A tryptophan on one of its helices marks the site considered here on the hemolysin activation protein of Enterobacterales. Around it lie acidic side chains, a second tryptophan and several basic residues. The binder was a 126-residue nanobody, and both chains are numbered sequentially, without an antibody numbering scheme. All structures and outcomes were computed, and no affinity was measured.

Target sequence: MKTKQQWLFQLRKCGTLATLETVAERIEKRLTAEERPTFWLATDHRRAEITMKKLYDTVPANVWRYVK

Starting nanobody: EVQLQASGGGLVQAGGSLRLSCAASGRTSIIHSSAWFRQAPGKEREFVTAIVWIGGSTSYTDSVKGRFTISRDNAKNTVYLEMNSLKPEDTAVYYCATGRLAIISALRNEDNYNYWGQGTQVTVSS

Computed backbone of the complex, before any changes:
Amino acid sequence: MKTKQQWLFQLRKCGTLATLETVAERIEKRLTAEERPTFWLATDHRRAEITMKKLYDTVPANVWRYVK
Amino acid sequence: EVQLQASGGGLVQAGGSLRLSCAASGRTSIIHSSAWFRQAPGKEREFVTAIVWIGGSTSYTDSVKGRFTISRDNAKNTVYLEMNSLKPEDTAVYYCATGRLAIISALRNEDNYNYWGQGTQVTVSS
């Protein structure tokens, strides 16, 4: 079972929101219900990074208002 | 594309109960969270409650805690709002919203939701 950070490093290969959504949807289909919450948090983190054009160790709380 | 249909509103006396439904159709596989917002006449739309679709984490605005319950039926792609002990100040149009974000800190902000229903009127008389 991968950690959030392991998923995030994999998702950092995606450079656009369109690519991220396509890749994330494909990965999610093969995950168990136990694995999905951690994967969703990593996908959210990467979505924030692509939106803000910046890498984060921890996404600042005020960034989330800009992420869809 | 996701379409949302909100229903279940109506007129009820103070102390009464209503159950709202928000049915999602279309590409529902991309939905990770849902929320209810409400807007009373002359006021800005405000957060009521949210739920993450897997794991079931919830968040409630303080004024509805203990009275309102959000839930999800996994098989029906439908989110419910059970409203009990209703007060006249709960009178509003209730909107459901869904989005891709599952991070709890984002769930209270209306700008983080991708799709919105048309709303259903709840009127609580004294």

In the starting model, the nanobody's CDR1 faced target E25, E28 and W40, and its CDR2 lay against R36, P37 and W40. CDR3 stretched from target E21 across D44 to W64 and the loop residues V67 and K68. Each variant was made from, and compared with, the best design so far, called the reference. Edits always refer to nanobody residues.

## Variant 1: H32->K

The CDR1 edit H32->K lowered predicted affinity. Histidine had hydrogen-bonded to target E28 and W40 while resting against the tryptophan. Lysine still touched W40 and formed a salt bridge with E28, but the hydrogen bond to W40 was gone. The new charge pair apparently did not compensate.

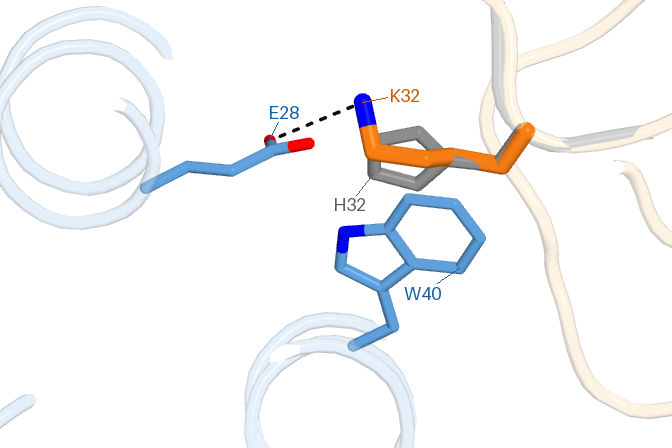
H32->K beside target E28 and W40, with the old side chain gray, the new one orange and target residues blue. Dashes in these pictures mark polar contacts in a single prediction; the text counts only contacts that most of the models share.

## Variant 2: H32->K/N112->Q

Predicted affinity also fell with H32->K/N112->Q. Lysine behaved as before. In CDR3, asparagine had hydrogen-bonded to the backbone of target W64 and V67, whereas the longer glutamine bonded to that of W64 and R65 and leaned on R65. Nanobody R100 lost its salt bridge to target E21. Since lysine alone was unfavorable, glutamine's share remained uncertain.

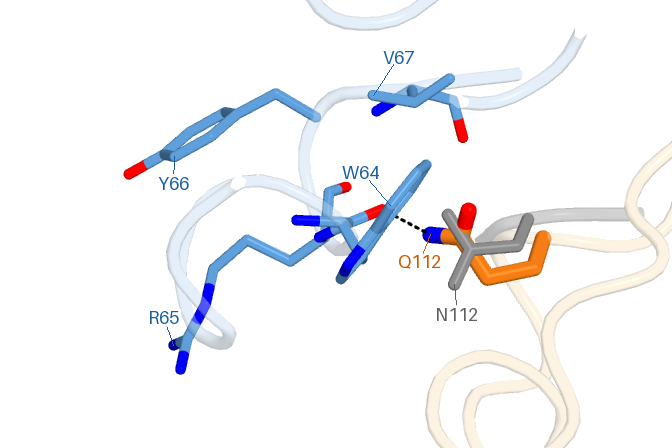
N112->Q with target W64, R65, Y66 and V67.

## Variant 3: R27->K

R27->K, in CDR1, left predicted affinity about the same. Both side chains formed a salt bridge with target E25, suggesting that either long, positive residue could serve. The reference kept arginine.

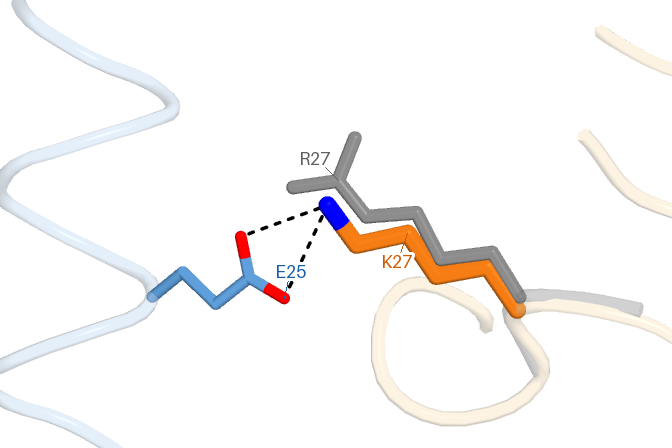
R27->K next to target E25.

## Variant 4: S29->T

With S29->T, also in CDR1, predicted affinity hardly moved. Serine's hydrogen bond to target E25 disappeared, and threonine only grazed E28. That bond therefore seemed dispensable, although the edit was not retained.

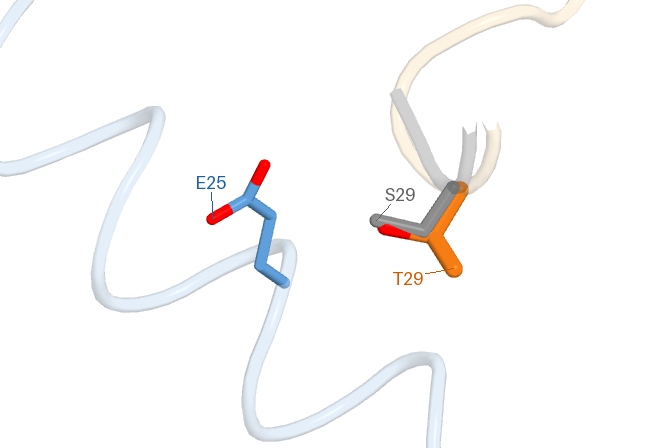
S29->T near target E25.

## Variant 5: N112->E

Predicted affinity fell sharply with N112->E in CDR3. The variant could not be placed reliably on the target, so its contacts were unknown. Asparagine's amide can donate hydrogen bonds to backbone carbonyls such as those of target W64 and V67. A charged glutamate cannot, which may explain the loss.

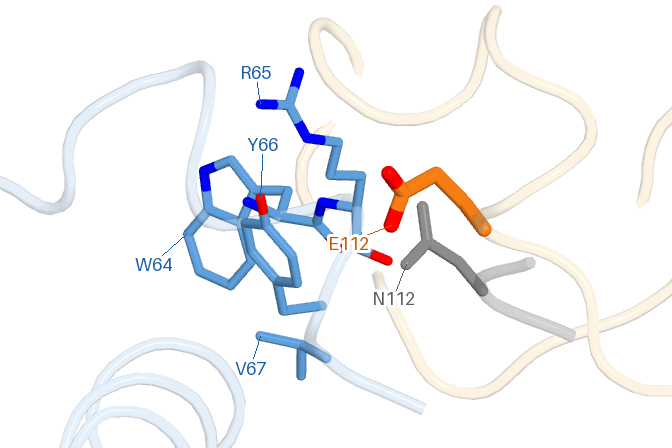
N112->E with target W64, R65, Y66 and V67.

## Variant 6: I103->Q

The CDR3 edit I103->Q raised predicted affinity, and this variant became the reference. Isoleucine had contacted target L41 and W64, with its backbone hydrogen-bonded to D44. Glutamine preserved the D44 bond and W64 contact but left L41, while nanobody S29 lost its bond to E25. These contacts did not explain the gain, though a polar side chain may suit the surroundings of the acidic D44.

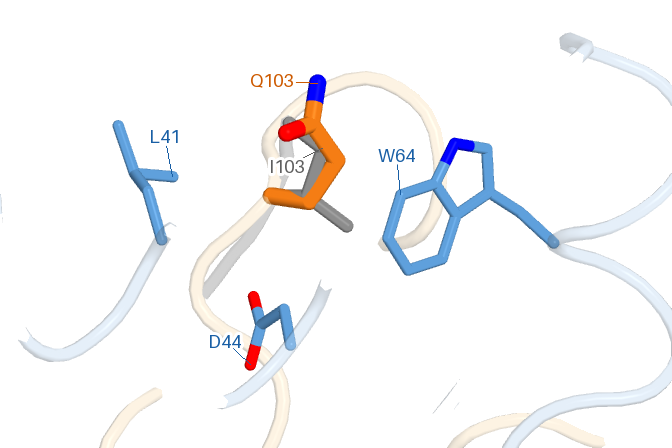
I103->Q among target L41, D44 and W64.

## Variant 7: R100->K/D111->E

Together, the CDR3 edits R100->K/D111->E made little difference to predicted affinity and were not kept. Arginine had formed a salt bridge with target E21 while lying against the like-charged R47. Lysine kept the bridge and left R47, which nanobody L101 now touched. Either acid at position 111 only brushed target R65 and K68. Conserving both charges appeared sufficient.

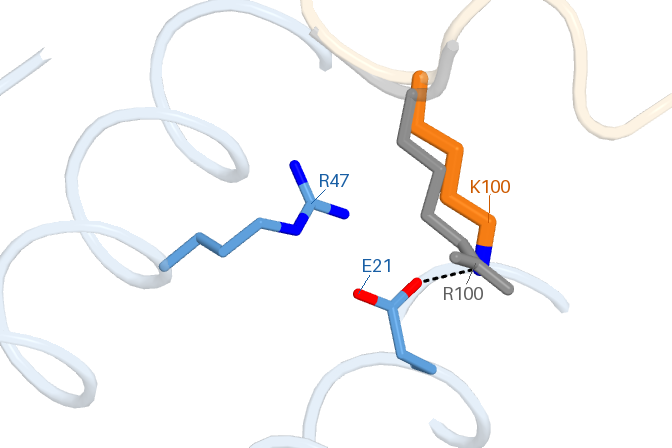
R100->K with target E21 and R47.

## Variant 8: S29->T/H32->L

Predicted affinity was much lower for S29->T/H32->L, both in CDR1, and no dependable binding arrangement emerged. Leucine cannot reproduce histidine's hydrogen bonds to target E28 and W40, whereas S29 had only skimmed E28 in this reference. The earlier tolerance of threonine made leucine the likelier cause, but it was never tested alone.

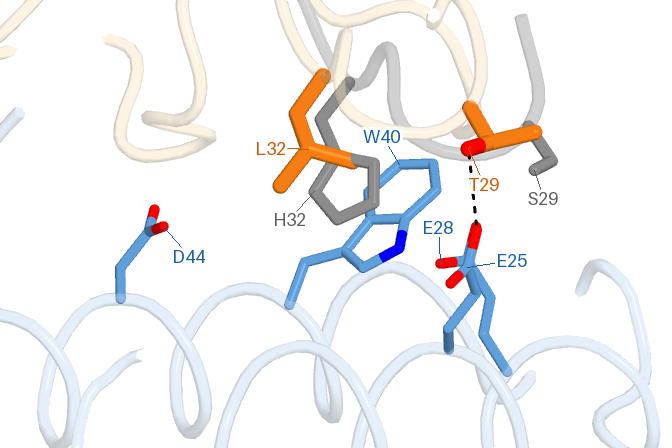
H32->L and S29->T with target E25, E28, W40 and D44.

## Variant 9: R100->Y

R100->Y, in CDR3, brought a steep fall in predicted affinity and left the nanobody's placement uncertain. Tyrosine removed the positive charge that paired with target E21 and substituted a rigid ring. Given the tolerance of lysine in variant 7, the missing salt bridge was a plausible cause.

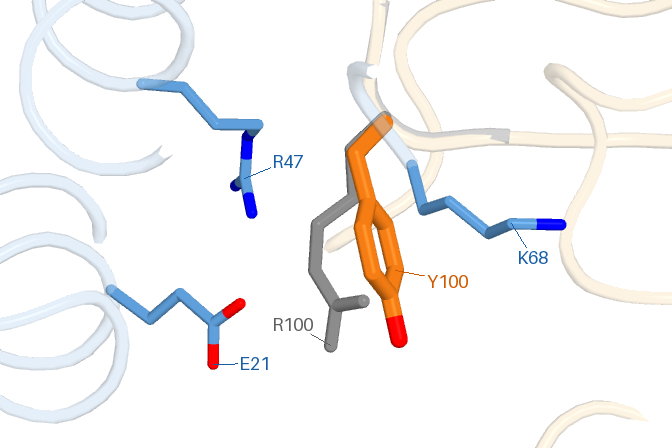
R100->Y with target E21, R47 and K68.

## Variant 10: N112->S

With N112->S in CDR3, predicted affinity rose, and serine joined Q103 in the reference. It kept asparagine's hydrogen bond to the backbone of target W64, though not the one to V67. A smaller hydrogen-bond donor may have fitted more easily against the main chain, but the contacts alone did not account for the rise.

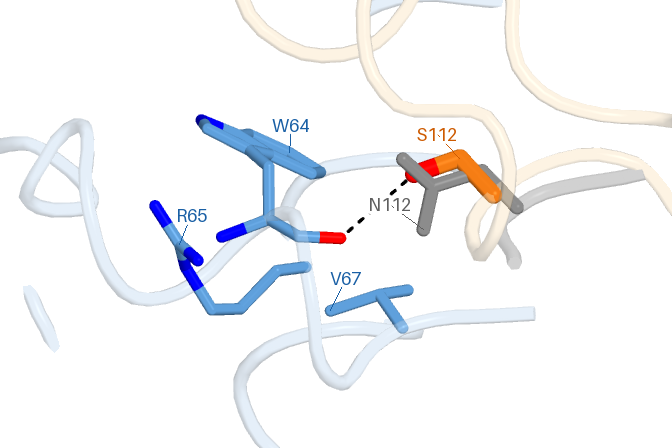
N112->S beside target W64, R65 and V67.

## Variant 11: H32->K

Applied to the updated reference, H32->K gave lower predicted affinity. Lysine again exchanged the hydrogen bonds to target E28 and W40 for a salt bridge with E28, while still touching W40. Nanobody I54 also lost contact with target A33 and R36, and L101 gained contact with R47, suggesting a small shift across the interface.

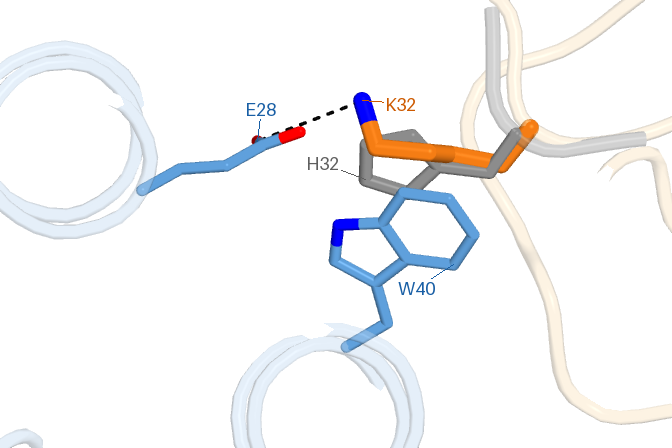
H32->K with target E28 and W40.

## Variant 12: S105->T

Predicted affinity was essentially unchanged by S105->T in CDR3, so serine stayed. Both side chains lay only at the fringe of target W64, and an added methyl group seemed too little to engage the ring. Nanobody D111 lost a backbone hydrogen bond with target K68 at no evident cost.

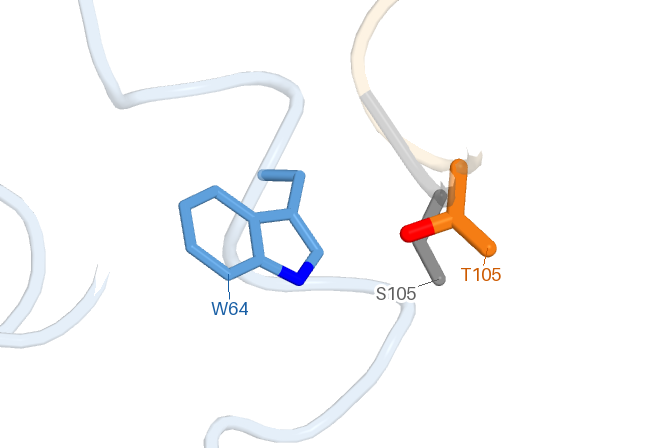
S105->T near target W64.

## Variant 13: V52->S/S105->I

V52->S/S105->I produced a large rise in predicted affinity, and both edits entered the reference. In CDR3, isoleucine settled against target W64, which serine had scarcely reached, giving the ring a nonpolar partner. In CDR2, S52 gave up valine's contact with target W40, and nanobody W53 met that ring instead.

Elsewhere, nanobody S29 regained its bond to E25 and H32 pressed against E28, while I54 left A33 and R36 and A102 left W40. Better coverage of the target's tryptophans could explain the gain, but neither edit was tested alone.

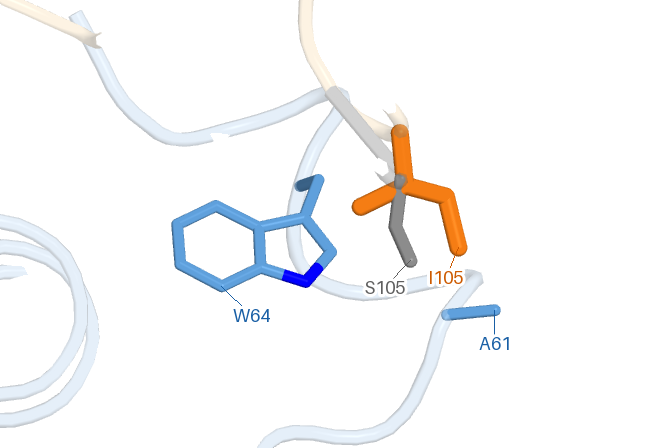
S105->I with target A61 and W64.

## Variant 14: H32->K

On this reference, H32->K left predicted affinity roughly level and was not adopted. Lysine once more paired with target E28 and touched W40 without hydrogen-bonding to it, while nanobody S29 and I30 lost their contacts with E25. Histidine's advantage thus seemed to depend on context, perhaps shrinking once W53 also lay against W40.

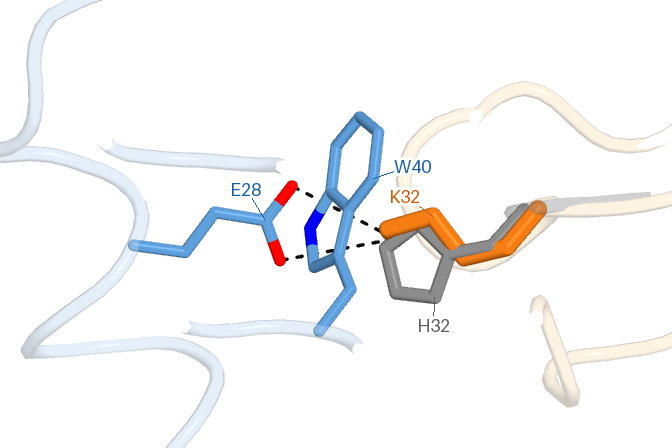
H32->K next to target E28 and W40.

## Variant 15: Y113->G

Y113->G, in CDR3, sharply lowered predicted affinity, and no reliable complex was obtained. Tyrosine had made only glancing contact with target K68, so direct contacts did not explain the result. Replacing a large ring with flexible glycine may have removed support for the loop's shape.

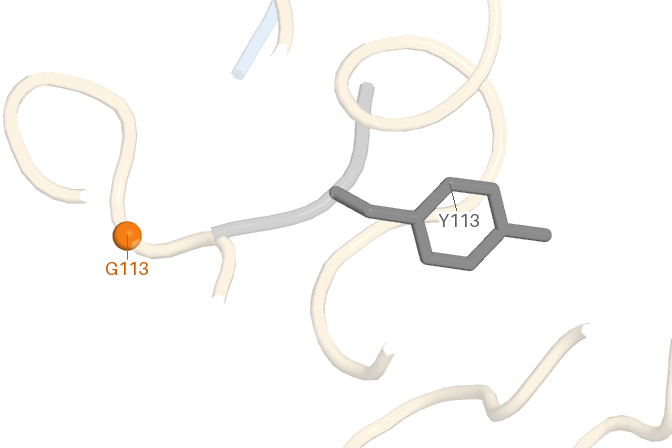
Y113->G laid onto the earlier design's pose, with no target residue close enough to be drawn.

## Variant 16: I105->L

Predicted affinity fell with I105->L in CDR3. Leucine still lay against target W64, and the only contact lost was the hydrogen bond from nanobody S29 to target E25, which had seemed dispensable earlier. Isoleucine's branching near the backbone may have fitted the ring or steadied the loop better.

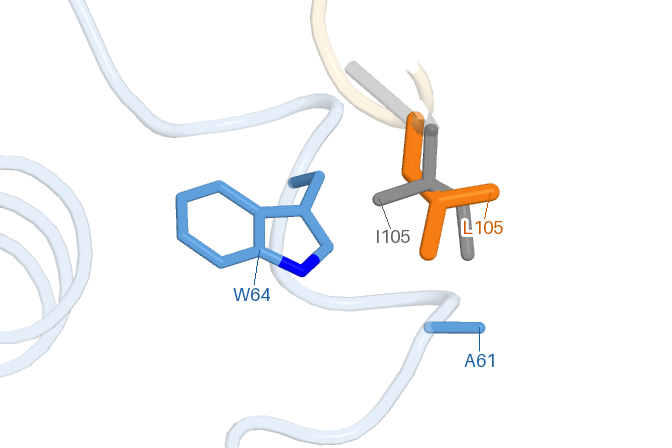
I105->L beside target A61 and W64.

## Variant 17: R100->I

For R100->I in CDR3, predicted affinity was far lower. Isoleucine touched target R47 and K68 but could not form the salt bridge with E21. Nanobody I30 also left E25, and S112 lost the bond it had by then made to the V67 backbone. As with tyrosine, relieving the like-charge approach to R47 apparently could not offset losing the E21 pairing.

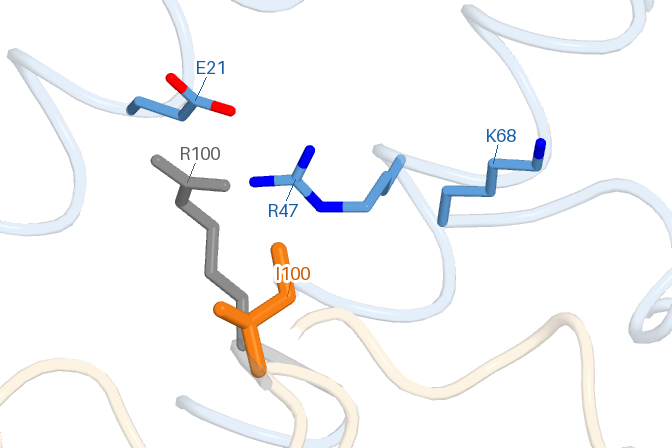
R100->I with target E21, R47 and K68.

## Variant 18: R27->H/N109->T

The pair R27->H/N109->T had little effect on predicted affinity and was not carried forward. In CDR1, histidine replaced the salt bridge to target E25 with a hydrogen bond and close contact. In CDR3, threonine lost asparagine's contact with target R65. Nanobody I30 left E25, and R100 moved away from R47. Both edited positions seemed permissive, although opposing effects could have cancelled.

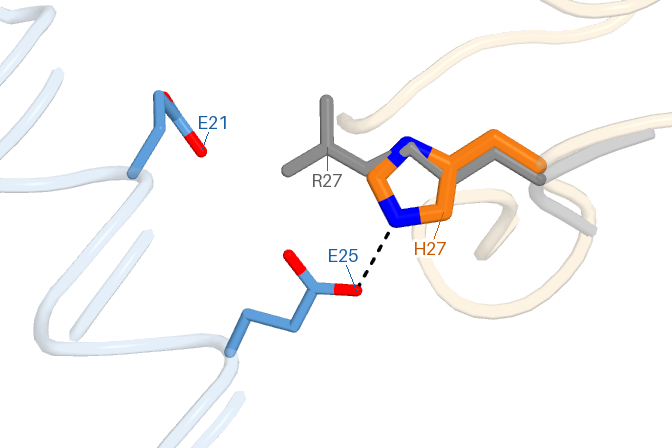
R27->H near target E21 and E25.

## Variant 19: I54->L

The CDR2 edit I54->L caused a large fall in predicted affinity. Isoleucine had fitted against target P37, W40 and L41, whereas leucine reached only P37 and L41. Nanobody S112 also lost its bond to the V67 backbone. Because the two side chains are isomers, shape probably mattered here, particularly for reaching W40.

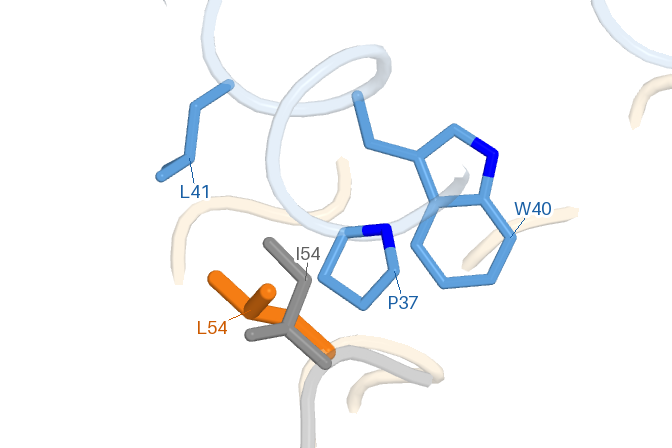
I54->L among target P37, W40 and L41.

## The final design and the site's preferences

The best design was variant 13, which carried V52->S/I103->Q/S105->I/N112->S. Its predicted affinity was far higher than that of the starting nanobody, and its interface was modelled with confidence.

Final nanobody: EVQLQASGGGLVQAGGSLRLSCAASGRTSIIHSSAWFRQAPGKEREFVTAISWIGGSTSYTDSVKGRFTISRDNAKNTVYLEMNSLKPEDTAVYYCATGRLAQIIALRNEDSYNYWGQGTQVTVSS

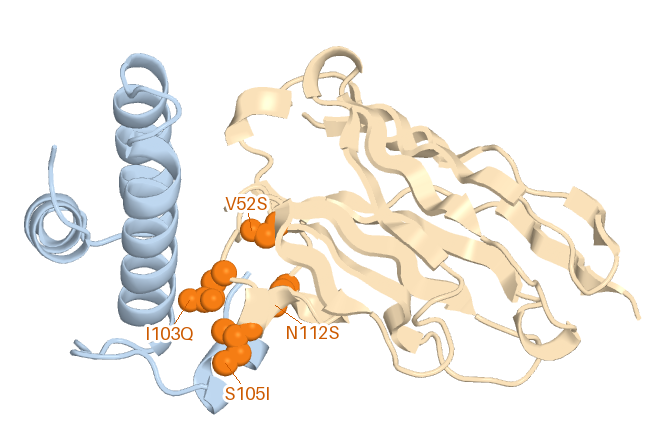
The whole final complex, with the target pale blue, the nanobody pale orange and side chains that differ from the start as orange spheres.

The predictions favored closely fitted nonpolar side chains on both target tryptophans: nanobody W53 and I54 on W40, and I105 with A106 on W64. Isoleucine outperformed leucine at both 54 and 105, and serine at 52 was favored in combination with I105.

Among the polar contacts, they favored a positive residue at nanobody position 100 opposite target E21, and histidine at 32 between E28 and W40, although lysine matched it in the final background. Target D44 was met by the backbone of nanobody residues 102 and 103, with glutamine preferred to isoleucine at 103. Position 112 did best with a small hydrogen-bond donor facing the target backbone around W64 and V67. Positions 27 and 29, near E25, were more forgiving.

The changes predicted to be most worth avoiding were an uncharged residue at 100, glutamate at 112, leucine at 54, glycine in place of Y113 and, less certainly, leucine at 32.